Side-chain substitutions in a nanobody against a KOW domain-containing protein

The target is a KOW domain-containing protein from Calditrichota, possibly a single domain of it: MNWFALYTRPRHEKKVYDQLVQKKVETFLPLIERVHQWKDRKKRVSTPLFTSYVFIKIELKDRYYSLQTHGVVRLVSFGGKPATIPDWQIEQLKQVIEHPETVKLEHYLREGDWVQVIDGPFRNIKGRLKELRGETRVVINIDGIYQSASFVIDKSLVEKTDAVENNSR

The starting nanobody, numbered sequentially along the chain: QVQLVESGGGLVQAGGTLKLSCAASGSISSFYGMAWYRQAPGKQRELVASINIDGDTYYADSVKGRFTISKDNAENTLYLRMNSLKPEDTAVYYCKASRWRGSYLDRYWGQGTQVTVSS

Folding the sequences together gives this model.
């Protein structure tokens, strides 16, 4: 079984997620929580981090069952082949979502040093370093959708590492 | 629904020690992460220490070497041992826990316990 991305109709991410869970498909919809000041109290709001994408963990031969779900447009593919997402990238997203305060959506980043976070809430996350105007961020790419999430990090909490290869078993 | 209840706060002189506890109404072995936050009057709430499901710990620079976070899964309790306390540590201390429910990350907060460090 591997992780894949479904592309959904706009604003159908949660509807697709709910149907797939009801159908017993292992499904992950990355939601980012923001605290919103509402009058004299705070309101918690969770919205899809990657608009129009829902992740599923399936055997590829069984994909039609998921594709029949209302609101699904396609299984994301490159070069006619369904794109797989490494398990470790899904796990890094979960760790990042736990601490959403500085998280933002990025384009897939091909430049910058590979780094590993050595301490803090993001410890062990591997990604690319992005520095701009005194701010240091780590960018975690998601292979199957060519999009990424980033978070702010103190530069002293990262070390250079070798390029991250696929091949999680 | 999980409830978190902090205890162990109080008044202590500078250089003293306190041990905070956070009792959970259910099992903490399934929590993705647990943490202590604090909020001083007029300040924003800040992360003090955290521990993840794998036992990895983090400490803010201001408390590193003085504070120790730990958990006891059998007692469903998170701890913060605070040594060498300073007046700057005066704050309300909050327990936080997080747990995945499918794709939703549930976050739970305690009501807080006051720590006051006198000169």
């Amino acid at each position: 079984m591997n992780w894949f991305a479904l592309y959904t109709r706009p604003r159908h991410e949660k509807k697709v997620y709910d149907q797939l869970v009801q159908k017993k498909v292992e499904t992950f919809l990355p939601l980012i929580e923001r605290v919103h000041q509402w009058k004299d109290r705070k309101k918690r709001v969770s919205t899809p981090l990657f608009t129009s994408y829902v992740f599923i963990k399936i055997e590829l031969k069984d994909r039609y069952y998921s594709l029949q779900t209302h609101g699904v447009v396609r299984l994301v593919s490159f070069g006619g082949k369904p794109a797989t997402i490494p398990d470790w990238q899904i796990e890094q997203l979960k760790q990042v979502i736990e601490h959403p305060e500085t998280v933002k959506l990025e384009h897939y980043l091909r430049e910058g040093d590979w780094v590993q976070v050595i301490d803090g809430p993001f410890r062990n996350i591997k990604g690319r370093l992005k520095e701009l105007r005194g701010e240091t961020r780590v960018v975690i790419n998601i292979d199957g959708i060519y999009q990424s999430a980033s978070f702010v990090i103190d530069k002293s909490l990262v070390e250079k590492t070798d390029a991250v290869e696929n091949n999680s078993r | 629904q999980v409830q978190l209840v902090e205890s162990g706060g109080g008044l202590v002189q500078a250089g003293g020690t306190l041990k905070l506890s956070c009792a959970a109404s259910g099992s903490i072995s399934s929590f993705y992460g647990m943490a202590w936050y604090r909020q001083a009057p007029g300040k924003q709430r800040e992360l003090v220490a955290s521990i993840n499901i794998d036992g990895d710990t983090y400490y803010a620079d201001s408390v590193k070497g003085r504070f120790t976070i730990s958990k006891d899964n059998a007692e469903n309790t998170l701890y913060l041992r605070m040594n060498s306390l300073k007046p700057e540590d005066t704050a309300v201390y909050y327990c936080k826990a997080s747990r995945w429910r499918g794709s939703y990350l549930d976050r739970y907060w305690g009501q807080g316990t006051q720590v006051t460090v006198s000169s």

All structures and binding effects here are computed rather than measured, and may be mistaken.

The first candidate changes the binder's CDR2 with Asp54→Asn, Asp56→Asn, Tyr58→Gly and Tyr59→Thr. Asp56 forms a salt bridge with target Arg123, Tyr58 lies against the target's Asp119–Pro121 loop, and the other two make no steady contact. With these substitutions, the target is predicted to be engaged better than by the starting design, and this becomes the working design. Asn54 stays free, Asn56 grazes target Asn124, and Gly58 only brushes the loop, while the Thr59 backbone now hydrogen-bonds to target Asp119. Removing the ring at 58 may let the backbones approach, though no single substitution can be credited.

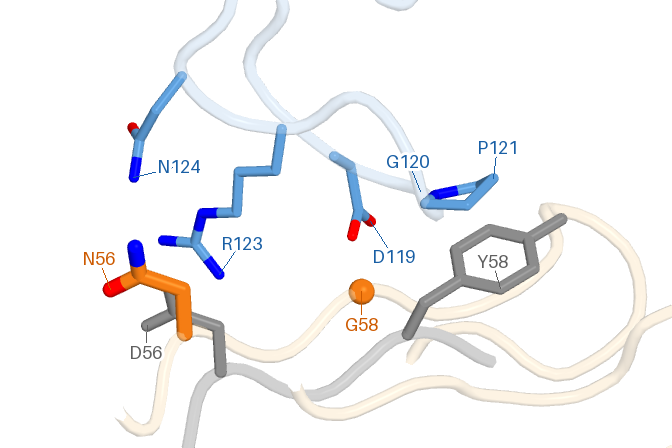
Tyr58→Gly and Asp56→Asn beside target Asp119, Gly120, Pro121, Arg123 and Asn124, with old side chains gray, new ones orange and target residues blue. Only one of the repeated predictions is pictured each time, with dashes for its possible hydrogen bonds; some don't hold up in repeat predictions, and the text doesn't count them.

Next come Lys96→Gln, Ser98→Thr, Gly102→Thr and Ser103→Leu in CDR3. Lys96 and Gly102 touch the target only lightly, Ser98 hydrogen-bonds to its Glu98, and Ser103 nestles against its Tyr17, Phe28 and Leu29. In silico, affinity falls far below that of the working design. The complex cannot be modelled reliably, so the cause is unclear.

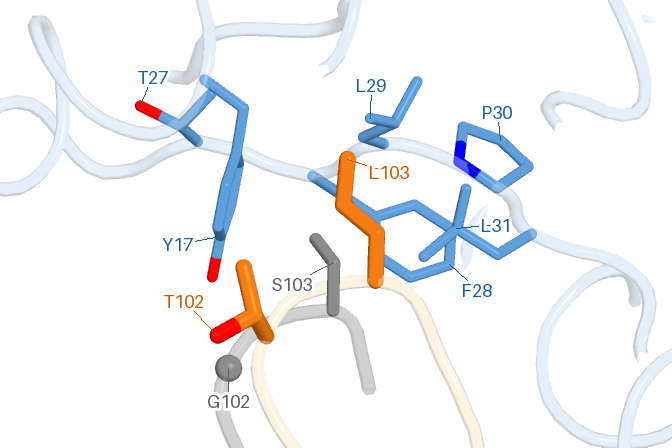
Ser103→Leu and Gly102→Thr, overlaid on the earlier pose, near target Tyr17, Phe28, Leu29 and Leu31.

Gly33→Ser alters a CDR1 residue that just reaches Glu98 on a target helix. In this variant, the predicted interaction is strengthened, and Ser33 is carried forward. Its hydroxyl hydrogen-bonds to target Glu98. A small donor beside that carboxylate apparently outweighs the loss of some packing by binder Ser98 and of the bond from binder Arg107 to the target's Ile97 backbone.

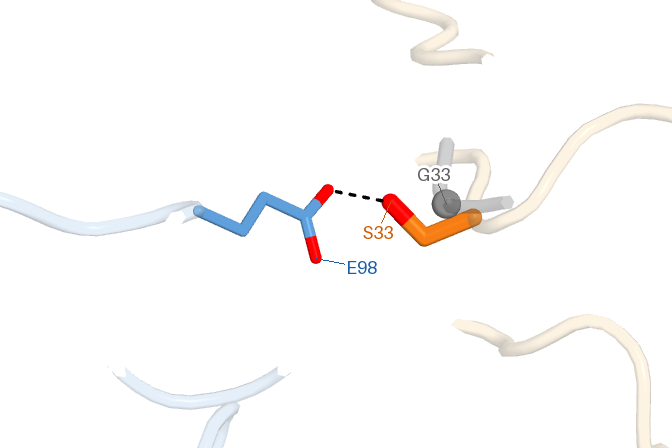
Gly33→Ser beside target Glu98.

The next candidate combines Ser33→Asn, Asn56→Tyr, Ser98→Tyr and Ser103→Val. Ser33 and Ser98 both bond to target Glu98, Asn56 grazes target Asn124, and Ser103 bonds to target Tyr17 and Leu29. The binder bearing them is expected to engage the target far less tightly than the working design does. No dependable pose emerges; crowding around target Glu98 is one possible explanation.

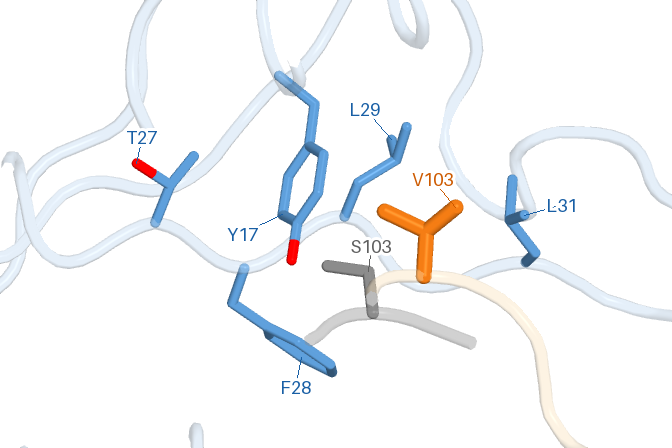
Ser103→Val among target Tyr17, Thr27, Phe28, Leu29 and Leu31.

Thr57→Trp, Thr59→Tyr and Ser103→Pro follow. The Thr57 backbone bonds to target Arg123, Thr59 bonds to target Asp119, and Ser103 retains its bonds to target Tyr17 and Leu29. With these substitutions, the modelled hold on the target tightens, and all three enter the working design. Trp57 keeps its backbone bond and also rests against Arg123. The restored Tyr59 bonds through its backbone to Asp119 and to the backbone of target Gly120. Pro103 gives up serine's hydrogen bonds and sits against target Tyr17, Leu29 and Leu31. Binder Asn54 now bonds to target Glu91, and binder Asn56 to Arg123 and Asn124. A better-seated CDR2 and a stiffer CDR3 may both contribute.

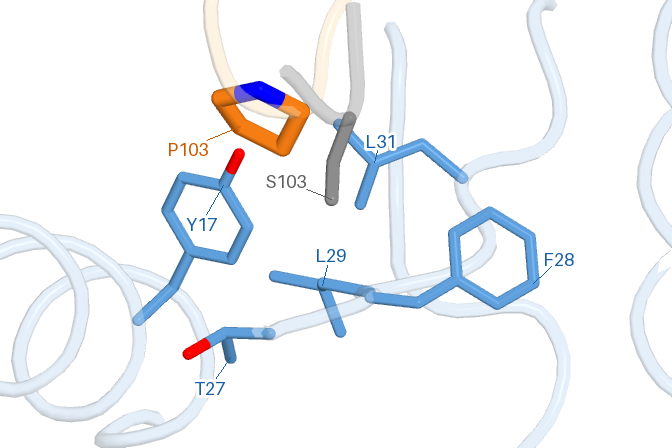
Ser103→Pro among target Tyr17, Thr27, Phe28, Leu29 and Leu31.

Ser33→Met, Pro103→Thr and Tyr104→Phe are tried together. Ser33 bonds to target Glu98, Pro103 occupies the patch around target Tyr17, and Tyr104 bonds to target Lys14 while touching its Leu31 and Ser46. On computed binding, this candidate greatly underperforms the working design. Its placement is uncertain, but losing the hydroxyls at 33 and 104 could matter.

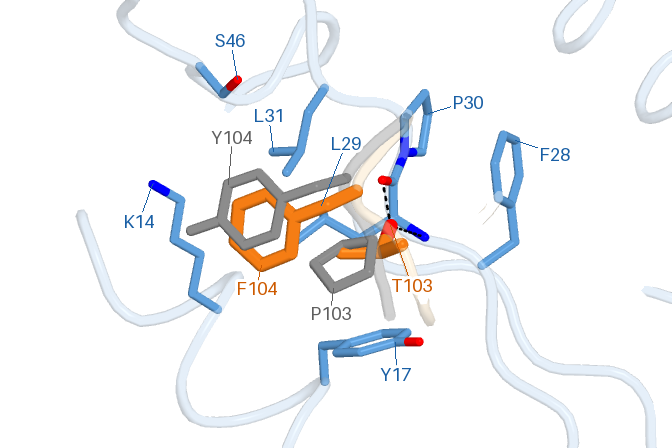
Pro103→Thr and Tyr104→Phe near target Lys14, Tyr17, Leu29, Leu31 and Ser46.

Tyr59→Gly removes the side chain from a residue whose backbone bonds to target Asp119 and Gly120. With glycine in place, the target is predicted to be engaged less well than by the working design. Gly59 merely skims Asp119, and binder Asn54 and Asn56 lose their hydrogen bonds, although binder Trp57 gains contact with the loop. Glycine's flexibility probably unsettles this stretch of CDR2.

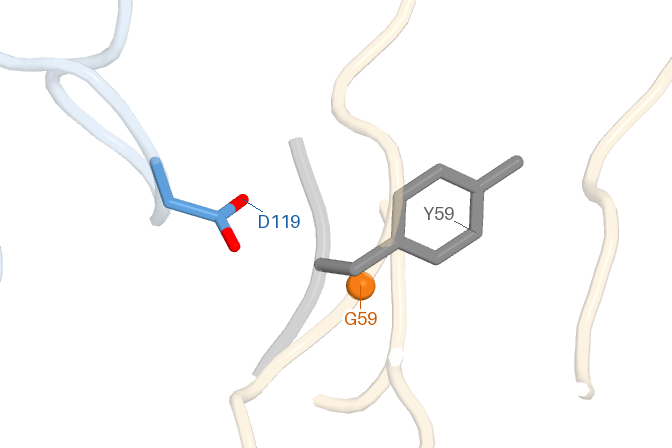
Tyr59→Gly beside target Asp119.

Tyr59→Phe takes only the hydroxyl from the same residue, again starting from its backbone bonds to target Asp119 and Gly120. In silico, affinity is on par with the working design, which keeps tyrosine. Phe59 preserves those bonds. The hydroxyl therefore looks dispensable, and the side chain seems to serve by steadying the backbone.

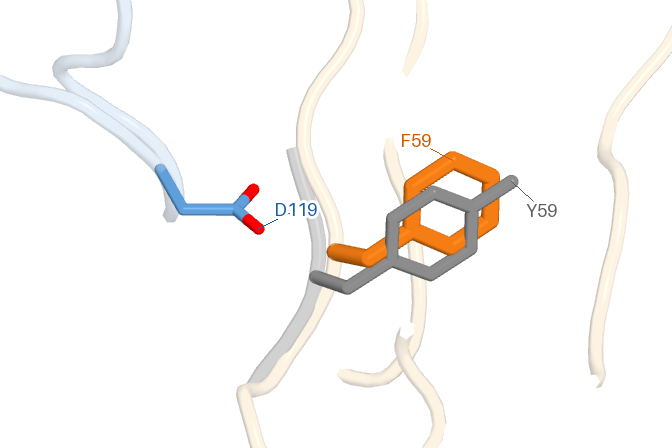
Tyr59→Phe beside target Asp119.

Another candidate carries Tyr32→Leu, Gly102→Trp and Tyr104→Phe. In CDR1, Tyr32 lies along target Lys94 and Glu98 and bonds to the target's Gln95 backbone. The Gly102 backbone bonds to target Tyr17, and Tyr104 to target Lys14. In this variant, the predicted interaction is severely weakened. There is no trustworthy complex to inspect, though neither tyrosine replacement offers a hydrogen-bonding side chain, and tryptophan may not fit at 102.

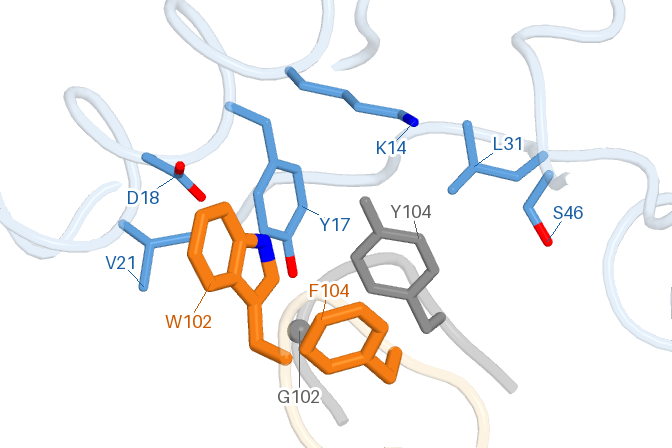
Gly102→Trp and Tyr104→Phe, overlaid on the earlier pose, near target Lys14, Tyr17, Asp18, Val21, Leu31 and Ser46.

Pro103→Arg puts a long, charged side chain where proline meets target Tyr17, Leu29 and Leu31. The binder bearing it is modelled as engaging the target less tightly than the working design does. Arg103 forms a salt bridge with target Asp18 and lies against target Lys14, Tyr17 and Leu31, but leaves Leu29, while binder Tyr104 loses Lys14. An exposed salt bridge apparently cannot repay the disturbed neighbor and the lost rigidity.

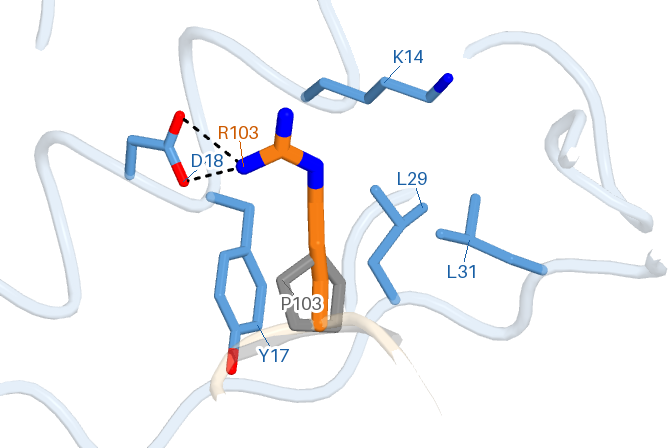
Pro103→Arg among target Lys14, Tyr17, Asp18, Leu29 and Leu31.

Arg107→Leu replaces a CDR3 residue that forms a salt bridge with target Glu33 and bonds to the backbone of target Ile97 and Glu98. With leucine, the predicted hold loosens. Leu107 scarcely reaches Glu98, and binder Tyr32 and Asn56 also lose contacts, despite a new salt bridge from binder Lys96 to target Glu98. The site likely needs arginine's charge and donors, which suit the exposed carbonyls at a helix end.

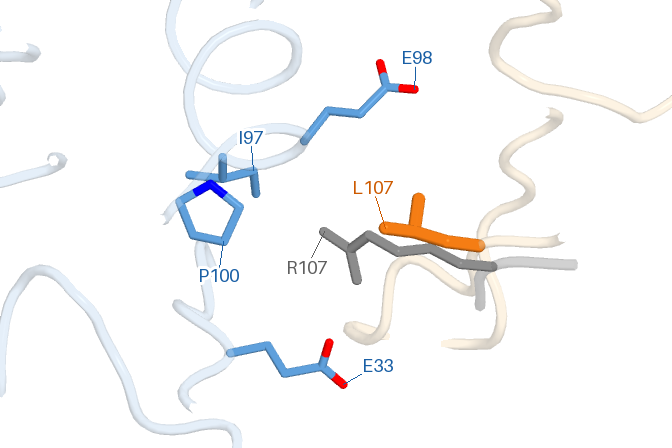
Arg107→Leu near target Glu33, Ile97, Glu98 and Pro100.

Asn56→His changes the amide that bonds to target Asn124 and to the backbone of target Arg123. Assessed computationally, this binder underperforms the working design. His56 keeps only a glancing contact with Asn124, probably because its ring cannot present donors and acceptors where the amide does.

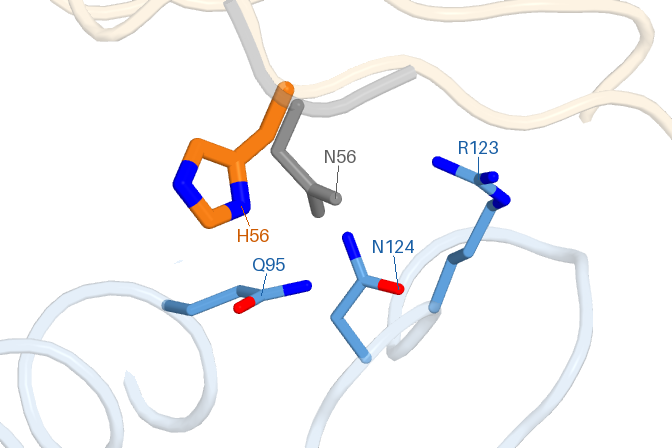
Asn56→His near target Gln95, Arg123 and Asn124.

Asn54→His, Tyr59→Lys and Gly102→Trp come next. Asn54 bonds to target Glu91, while the backbones of Tyr59 and Gly102 bond to the target's Asp119–Gly120 segment and Tyr17, respectively. With these in place, predicted engagement is far worse than for the working design. The binder finds no convincing position. Trp102 is a suspect, having appeared in another poor candidate, but it is never tested alone.

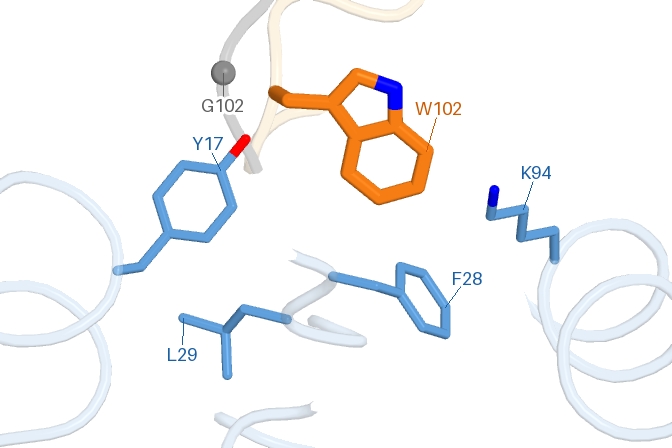
Gly102→Trp near target Tyr17, Phe28, Leu29 and Lys94.

Leu105→His alters a CDR3 residue resting against target Glu98. In silico, affinity declines sharply relative to the working design. His105 touches target Ile97 and Glu98 and even hydrogen-bonds to the latter, while binder Gly102 loses its bond to target Tyr17 and binder Arg107 its bond to Ile97. The contacts do not explain so large a drop, though leucine may fit the loop's shape better than a flat ring.

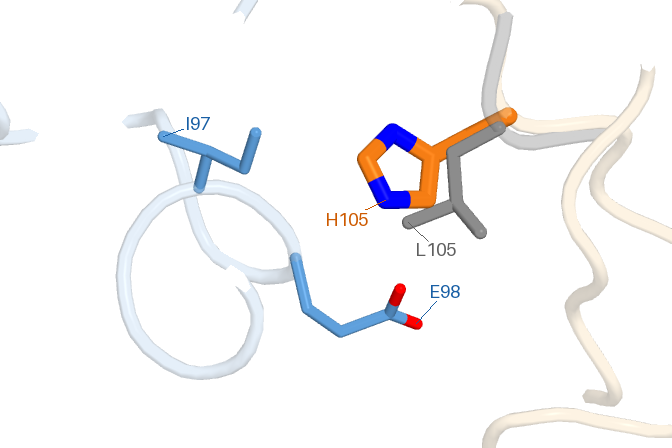
Leu105→His beside target Ile97 and Glu98.

Pro103→Arg returns alongside Leu105→Phe and Arg107→Lys. The original residues meet the target's Tyr17 patch, its Glu98, and its Glu33 and helix end, respectively. In this variant, the computed interaction is greatly weakened. Arg103 again pairs with target Asp18, and Phe105 spreads over target Lys94, Ile97 and Glu98. However, Lys107 retains only the bond to the Glu98 backbone, and binder Tyr104 loses its bond to target Lys14. The added contacts apparently fail to replace these specific polar ones.

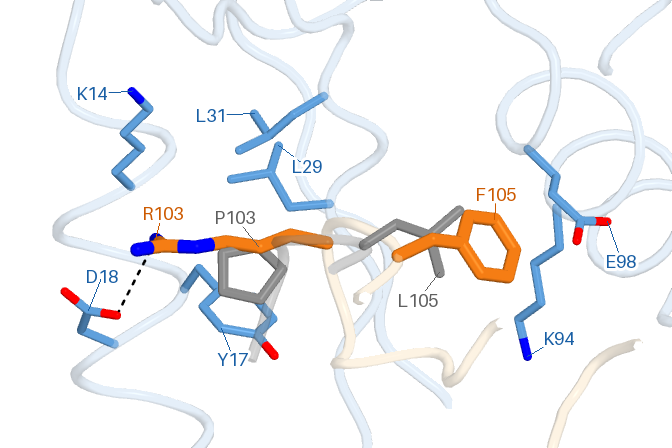
Pro103→Arg and Leu105→Phe near target Lys14, Tyr17, Asp18, Leu29, Leu31, Lys94 and Glu98.

A further candidate has Ile53→Arg, Trp57→Thr, Pro103→Tyr and Arg107→Asn. Ile53 has no lasting target contact, Trp57 rests on target Arg123, Pro103 sits by target Tyr17, and Arg107 pairs with target Glu33. The binder bearing these is expected to engage the target much less tightly than the working design does. With the pose unresolved, blame cannot be assigned, although the substitutions disturb several contact sites at once.

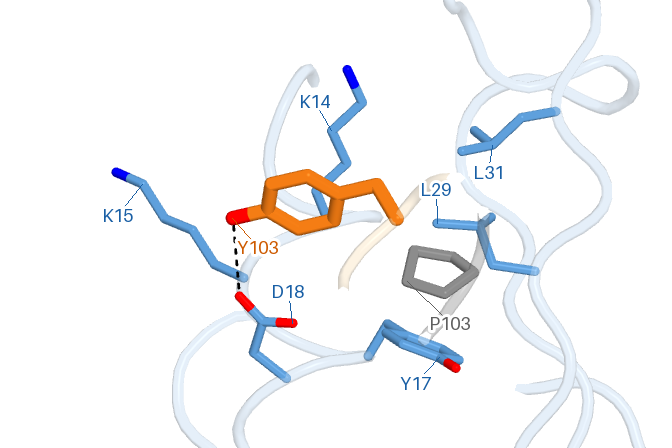
Pro103→Tyr near target Lys14, Lys15, Tyr17, Asp18, Leu29 and Leu31.

Gly58→Ala, Pro103→Trp and Leu105→Arg are also combined. Gly58 lightly touches target Asp119, Gly120 and Arg123, Pro103 meets the target's Tyr17 patch, and Leu105 leans on target Glu98. With these substitutions, the predicted hold loosens drastically. No credible arrangement is found; each replacement is larger than the original, so crowding is plausible but unproven.

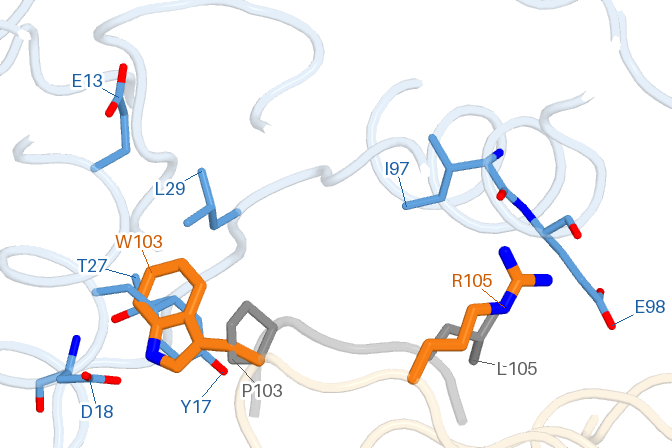
Pro103→Trp and Leu105→Arg, overlaid on the earlier pose, near target Tyr17, Asp18, Leu29, Ile97 and Glu98.

The best design overall carries Gly33→Ser, Asp54→Asn, Asp56→Asn, Thr57→Trp, Tyr58→Gly and Ser103→Pro, with Tyr59 restored. Its interface is modelled with confidence, and it is predicted to bind far better than the starting nanobody.

Its sequence is: QVQLVESGGGLVQAGGTLKLSCAASGSISSFYSMAWYRQAPGKQRELVASININGNWGYADSVKGRFTISKDNAENTLYLRMNSLKPEDTAVYYCKASRWRGPYLDRYWGQGTQVTVSS

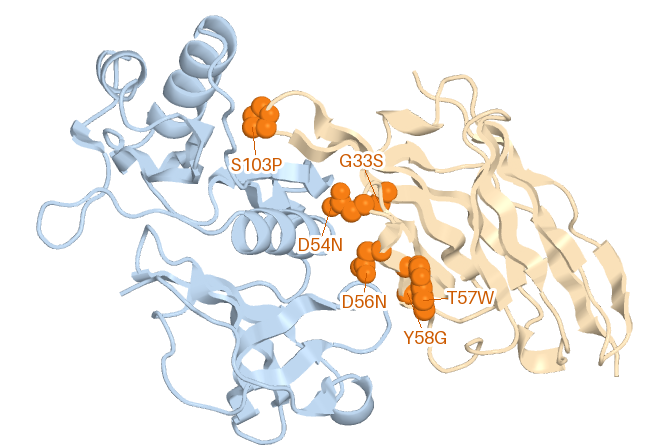
The final complex, with the target pale blue, the binder pale orange and side chains that differ from the start as orange spheres.

Around the target's Glu91–Glu98 helix, the predictions favor a small hydrogen-bond donor at binder position 33, leucine at 105, and arginine at 107 to reach Glu33 and the helix backbone. Binder Tyr32, Ser98 and Trp100 also contact this helix, though none is varied alone.

Along the target's Asp119–Asn124 stretch, they favor an amide at binder position 56 and an aromatic residue, tyrosine or phenylalanine, at 59 to support backbone bonding. Binder Trp57 and Gly58 belong to improving combinations, and framework Lys64 supplies a salt bridge to target Asp119. At the patch formed by target Lys14, Tyr17, Leu29 and Leu31, the preferred arrangement is binder Gly102, a compact Pro103 and Tyr104.

The predictions argue against glycine at 59, histidine at 56 or 105, arginine at 103 and leucine at 107, and more tentatively against added bulk at 102. A new salt bridge or hydrogen bond appears to offer little when it costs the contacts of neighboring residues.